The target is a bacterial IS5 family transposase.

Target sequence: MNRKSYPTDLNNAEWEFLEPYFIVSYAKGGRPPKYSKRELINAVLYILRTGCQWRCLPHDFPNWKTVYYQFTRWKKQNLFEHINHELITFIRTGIGKDQPSVGIIDSQSVKKVEVRGIGGYDPVKKINGRKRHILVDNNGFLLKCYIGPANENDRTGAIKLFANTAVNIKRVYADMGYTAHRLRDYILNNYQIELDVIKRPRKYYYALPDAPPLYMESGFKLLPKRWIVERTFVWLGRSRRLSKEYEGSIEVSQSLVYLAMCKLMCRRLAK

Starting binder: MLAYFFALLSDNSPEGKEFREELERVKKESGGKQNIKELRKLMRKAKDIIKKRGQEKYLEEYMKTKLKKYRKRR

Predicted starting complex, target first:
């Protein structure tokens, strides 16, 4: 029986892009699936956008236990990270660029609700919860995500973000909070990636009225790159389920982050 | 259809080579400008080629291989 559509549902064009990733072969030992994969992902997208608890999923969706178990299977497969990567590659192919050459790294401290799971206190931001470390391309699309406790410093989190990473970028931009020989050496030696820590412009650069500002071009380049990664955090914040850390498992939280980015990119491709 | 696009791009057959050449022509005509409509046509072509050759198992194997890459290192 057809239900009334929600604004969070995949439309036909968005589903057209994604359907093959959700093909399931249960030729062995299982009964036929009761629910289409399209309906199961629509339920997860509803939770992601609205922030609704898993158990409170509206009854016109598949049963919440079925939805959660299917999501757990997708999480174990790293399916949304894979889809995210292929969406980025497809978009870049369409603009004549096959792989990103530049990345931008940052982190955001996010308050964790009272739920069991990894957490910590960020004394600088005065936030008790987790820290989302992200690497994005020059369009702000997410290349990699690592979520850890909020008391883990940015440089340690960055090393973990790069661990087991197969991104094919040559340069990473970061703010001064990432100044560390250990981080620079790690990504250079293991991935041949140069770390470029963007310094704050000096206030003296306006001293000569008839000369161009000494740091204008550097500050201008810094502003666009910082804006790119801050915009990605804004995009993630549009999903109410990501406004705080509601998940007990950081792996569940990371999967929801990738799914949010998949939905964003699918929406743009479908227009 | 997106998985069909990438599966054919990585295919070593003459059809894969021809598909990569077609993609390069589309990229040149767009001048670097995104052309989703033309890319959708290429996705449909890739789906048709893979299905016509009875290679749905090829797509499943492609996806299985790609998901292995994300288990530990991604």
């Amino acid at each position: 029986m057809n239900r009334k559509s929600y604004p969070t549902d995949l439309n036909n064009a968005e589903w057209e892009f994604l359907e093959p990733y959700f093909i399931v072969s249960y030729a062995k030992g299982g009964r036929p699936p009761k629910y289409s994969k399209r309906e199961l992902i629509n339920a997860v997208l509803y939770i992601l956008r609205t922030g609704c608890q898993w158990r409170c999923l509206p009854h016109d969706f598949p049963n919440w236990k079925t939805v959660y178990y299917q999501f757990t299977r997708w999480k174990k497969q790293n399916l949304f990270e894979h889809i995210n990567h292929e969406l980025i590659t497809f978009i870049r192919t369409g603009i004549g660029k096959d792989q990103p050459s530049v990345g931008i790294i940052d982190s955001q401290s996010v308050k964790k609700v009272e739920v069991r799971g990894i957490g910590g206190y960020d004394p600088v931001k005065k936030i008790n919860g987790r820290k989302r470390h992200i690497l994005v391309d020059n369009n702000g699309f997410l290349l990699k995500c690592y979520i850890g406790p909020a008391n883990e410093n940015d440089r340690t989190g960055a090393i973990k973000l790069f661990a087991n990473t197969a991104v094919n970028i040559k340069r990473v931009y970061a703010d001064m909070g990432y100044t560390a020989h250990r981080l620079r050496d790690y990504i250079l030696n293991n991935y041949q990636i140069e770390l470029d820590v963007i310094k704050r412009p000096r206030k003296y650069y306006y001293a000569l009225p008839d000369a161009p500002p000494l740091y204008m071009e550097s500050g201008f380049k810094l502003l666009p790159k910082r804006w790119i990664v801050e915009r990605t955090f804004v995009w993630l914040g549009r999903s109410r389920r990501l406004s705080k850390e509601y998940e007990g498992s950081i792996e569940v939280s990371q999967s929801l982050v990738y799914l949010a980015m998949c939905k964003l990119m699918c929406r743009r491709l479908a227009k | 259809m997106l998985a069909y696009f990438f599966a054919l791009l990585s295919d070593n057959s003459p059809e894969g080579k021809e598909f990569r050449e077609e993609l390069e022509r589309v990229k040149k005509e767009s001048g670097g400008k995104q052309n989703i409509k033309e890319l959708r046509k290429l996705m449909r072509k890739a789906k048709d080629i893979i299905k016509k050759r009875g290679q749905e198992k090829y797509l499943e194997e492609y996806m299985k291989t790609k998901l292995k890459k994300y288990r530990k290192r991604r």

Every structure and binding outcome here is a prediction from a modeled complex, with nothing measured.

## Variant 1

We begin with A to D at position 3, F to L at 6 and R to G at 74. In the binder's first helix, A3 rests on target P20 and Y21, and F6 on target E86, T89 and F90. The terminal R74 has no steady partner.

Versus the starting design, this variant is predicted to bind far worse. It finds no reliable placement. Adding charge and removing an aromatic ring could both disturb nonpolar packing, but we cannot separate the effects.

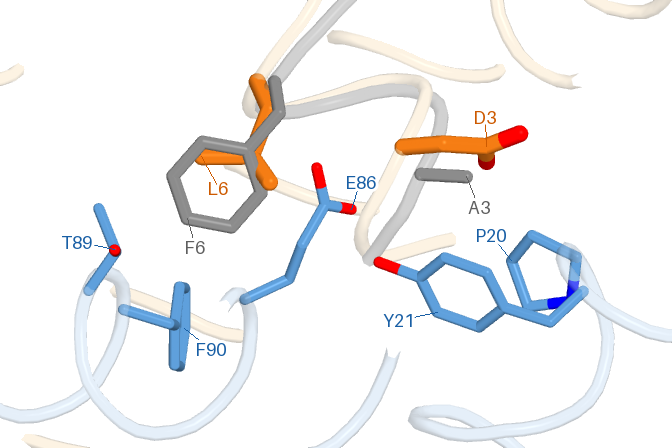
A to D at 3 and F to L at 6 beside target P20, Y21 and F90, with old side chains gray, new ones orange and target residues blue. These views use one predicted model apiece and draw its polar contacts as dashes; the description keeps to bonds found in a majority of the models.

## Variant 2

Back on the starting design, take A to M at position 3, facing target P20 and Y21. With this change, predicted binding is enhanced, giving us a new running best. Methionine keeps both partners, and its longer nonpolar side chain may cover them more fully.

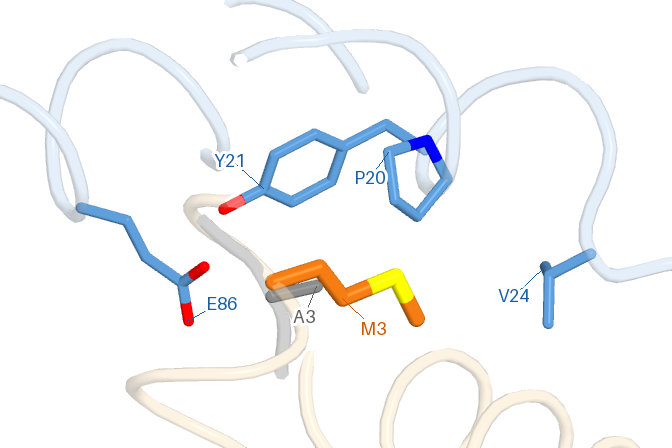
A to M at position 3, near target P20, Y21 and V24.

## Variant 3

Next comes M to G at position 63, where the binder's fourth helix meets target Y21 and H82. If the binder takes this on, its engagement will likely be severely impaired. Glycine holds neither contact. In this version of the binder, the lost packing may matter, as may glycine's tendency to loosen helices.

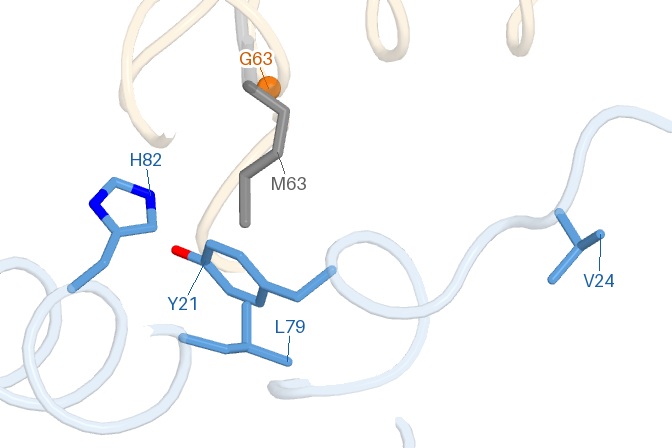
M to G at position 63, near target Y21 and H82.

## Variant 4

Now consider L to D at position 2, E to Q at 56 and E to G at 60. Binder L2 nestles among target Y21, E86, L87 and F90, and shares a backbone hydrogen bond with F17. Binder E56 has no steady partner, while E60 grazes target residues 24 to 26.

In predicted binding, this variant is badly impaired. No dependable arrangement emerges. Burying a charge at position 2 is the natural suspect, though that change is not isolated.

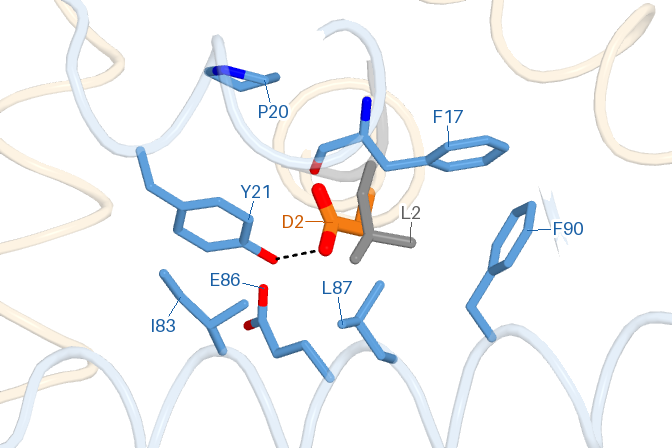
L to D at position 2, among target F17, Y21, L87 and F90.

## Variant 5

Here we have M to P at position 3, G to S at 32 and I to T at 49. Binder M3 lies against target P20 and Y21, loop residue G32 brushes target I95, and binder I49 makes no lasting contact.

The combination is likely a setback. Proline keeps the same partners and serine still brushes the target, so these contacts offer little explanation.

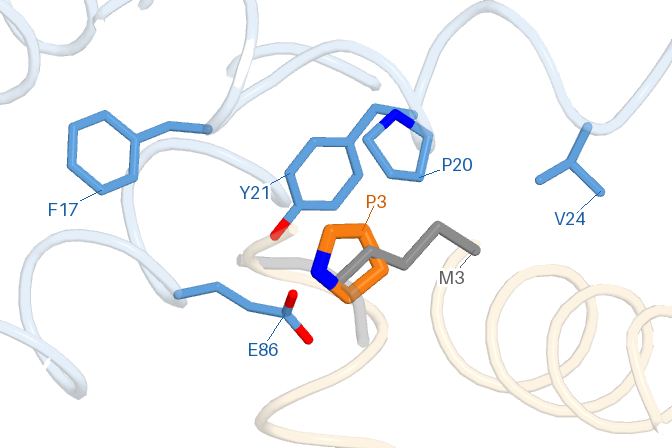
M to P at position 3, beside target P20 and Y21.

## Variant 6

This variant pairs L to M at position 39 with R to F at 71. From the third helix, binder L39 meets target F90, T93 and G94, while binder R71 has no steady partner.

The pair is predicted to bind less strongly than the running best. Methionine retains those contacts and phenylalanine only skims target N78, leaving the cause unclear.

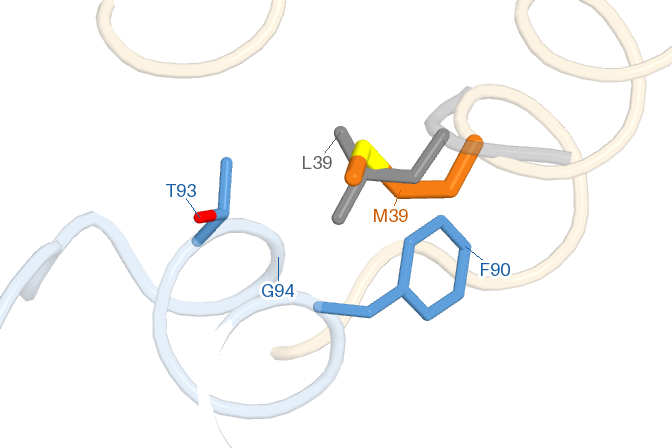
L to M at position 39, against target F90, T93 and G94.

## Variant 7

What about L to E at position 67, where leucine leans on target Q77 and H82? It is predicted to bind about equally well, and we keep leucine. Glutamate just grazes target Q77, suggesting that this packing is dispensable or that contacts gained elsewhere compensate.

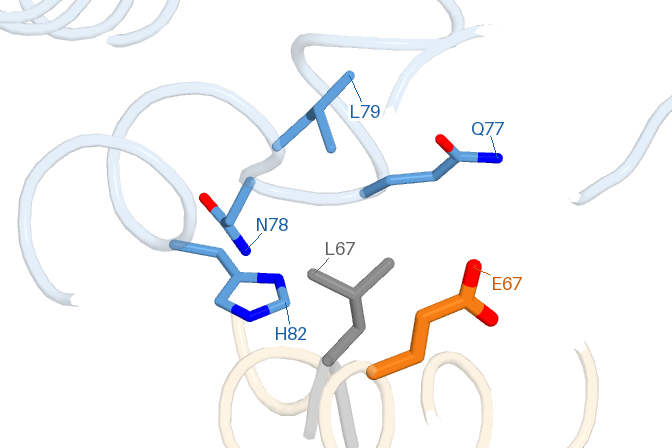
L to E at position 67, near target Q77 and H82.

## Variant 8

Now combine M to L at position 3, M to A at 43 and M to N at 63. On the target, the first methionine touches P20 and Y21, the second F17 and F90, and the third Y21 and H82.

With these applied, binding is expected to improve, and all three carry forward. Binder L3 keeps its partners and adds a backbone hydrogen bond to target Y21. Alanine retains only target F90, and asparagine hydrogen-bonds to target H82. The new bonds may help, but no single change can claim the gain.

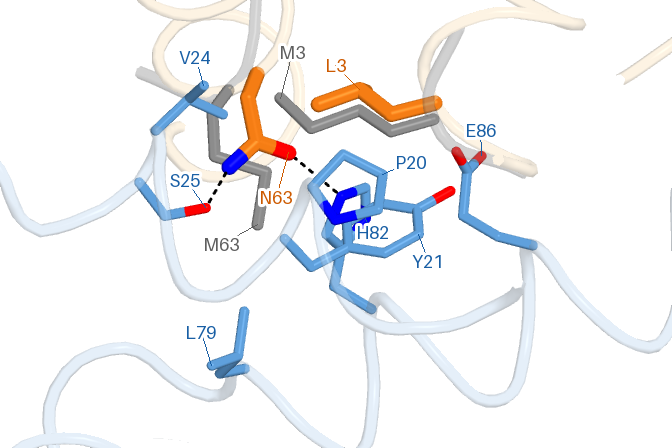
M to L at 3 and M to N at 63, near target P20, Y21 and H82.

## Variant 9

Next are L to M at position 39 and N to G at 63. The leucine contacts target F90, T93 and G94, and the asparagine bonds to target H82.

With both, engagement will likely be greatly enhanced, and this becomes the running best. Methionine keeps the same partners, while glycine merely brushes target V24. Elsewhere, binder N35 and R40 gain hydrogen bonds to the target backbone at G94 and K271, respectively. Both new residues appeared in earlier losing variants, so context seems to matter: perhaps, alongside L3 and the small A43, they let the binder settle differently.

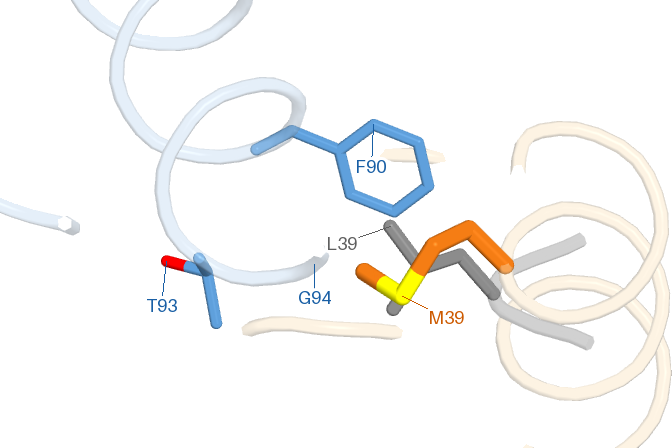
L to M at position 39, beside target F90, T93 and G94.

## Variant 10

Take R to Y at position 40. This arginine lies against target F17 and hydrogen-bonds to the backbone of target L269 and K271. Binding-wise, the variant is predicted to be impaired. Tyrosine keeps the packing but loses both bonds, probably because it lacks arginine's flexible reach and multiple donors.

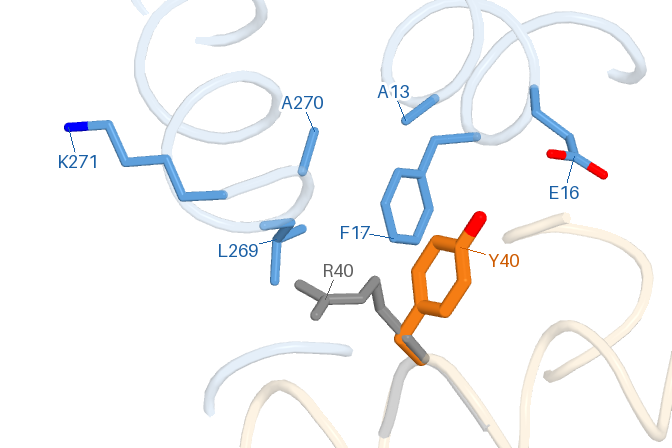
R to Y at position 40, near target F17, L269 and K271.

## Variant 11

We turn to Y to N at position 70. The tyrosine spans target E81, H82 and H85, hydrogen-bonding to E81. This is likely a step backward. Asparagine reaches only target H82, apparently too short to replace the ring, and neighboring binder R71 loses hydrogen bonds too.

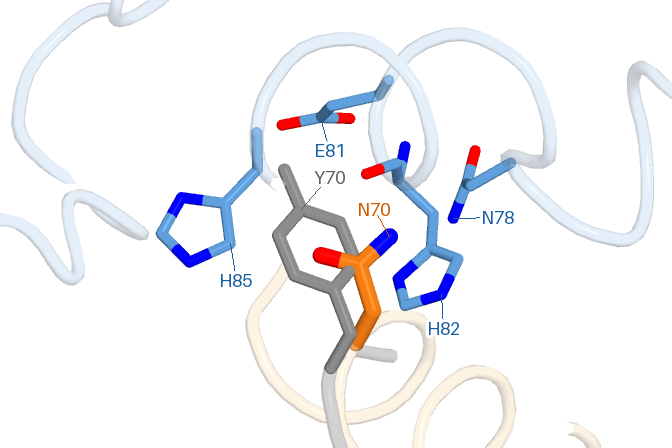
Y to N at position 70, facing target E81, H82 and H85.

## Variant 12

Here G to S at position 32 accompanies R to A at 71. Binder G32 grazes target I95. By now, binder R71 hydrogen-bonds to target N78 and the backbone of K76 and Q77.

The prediction is weaker binding than the running best. Serine keeps the glancing contact, while alanine loses those bonds, making position 71 the likelier cause.

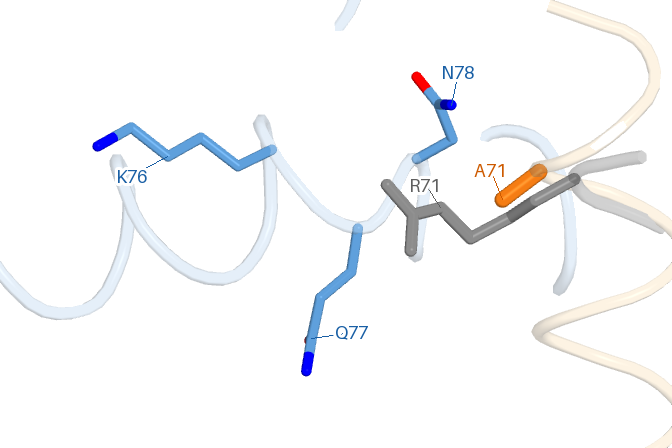
R to A at position 71, beside target K76, Q77 and N78.

## Variant 13

Consider K to W at position 66, where lysine forms a salt bridge with target E86. Versus the running best, this is predicted to bind far worse. Tryptophan lies against target L79 and H82 instead, and binder Y70 loses its bond to target E81. Lost charge pairing and added bulk probably both contribute.

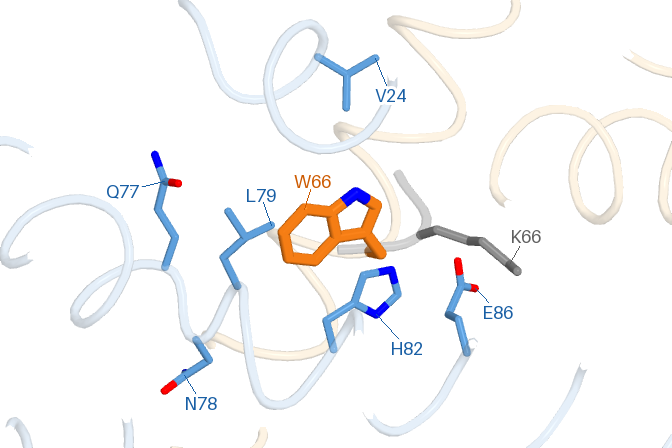
K to W at position 66, near target L79, H82 and E86.

## Variant 14

Now come S to D at position 30, R to K at 40 and G to I at 63. On the target, the serine skims G94 and I95, the arginine holds F17, L269 and K271, and the glycine brushes V24.

With these applied, predicted binding is reduced. Aspartate has no steady partner, lysine preserves the backbone bonds, and isoleucine meets target Y21 and H82. Binder K47 loses its salt bridge to target E16, so a shifted fit may outweigh the added packing.

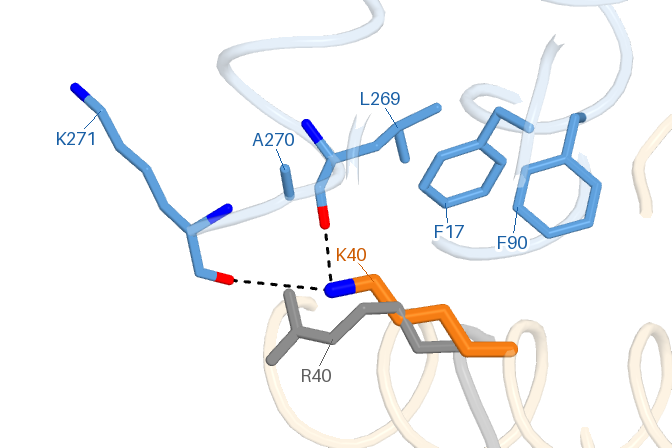
R to K at position 40, near target F17, L269 and K271.

## Variant 15

This variant combines F to Y at position 5, L to V at 23 and E to D at 60. The old residues touch target F90, T93 and V24, respectively.

Engagement will likely be sharply impaired. Tyrosine and aspartate keep their partners, but valine scarcely reaches target T93. Bonds from binder N35 to target G94 and binder R40 to target K271 also disappear, suggesting that these conservative changes together disturb the fit.

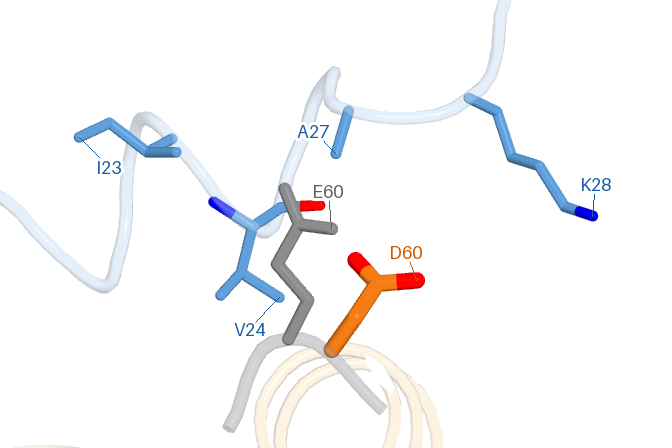
E to D at position 60, near target V24 and K28.

## What this target wants

The best design overall is variant 9, predicted to bind far better than the start, with L3, M39, A43 and G63 as its new residues.

Final binder: MLLYFFALLSDNSPEGKEFREELERVKKESGGKQNIKEMRKLARKAKDIIKKRGQEKYLEEYGKTKLKKYRKRR

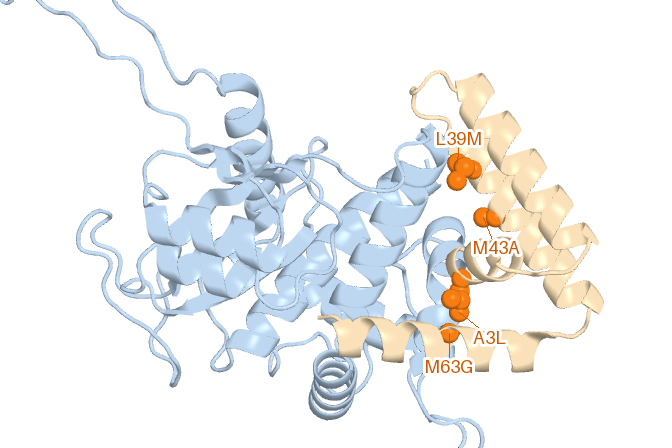
The final complex, with the target pale blue, the binder pale orange and side chains that differ from the start as orange spheres.

The predictions favor a nonpolar center: binder L2 among target F17, Y21, L87 and F90, a sizable hydrophobic residue at binder position 3 over target P20 and Y21, and binder F5, F6 and M39 around target F90.

Around that center, they favor long side chains with polar tips. Binder R40 and R71 bond to the target backbone, binder K66 pairs with target E86, and binder Y70 spans target E81, H82 and H85.

They argue against bulky aromatics at binder positions 40 and 66, short side chains at 70 and probably 71, and, more tentatively, acidic residues at 2 and 3. Binder M39 and G63 are favored together alongside L3 and A43, so neither should be assumed to help alone.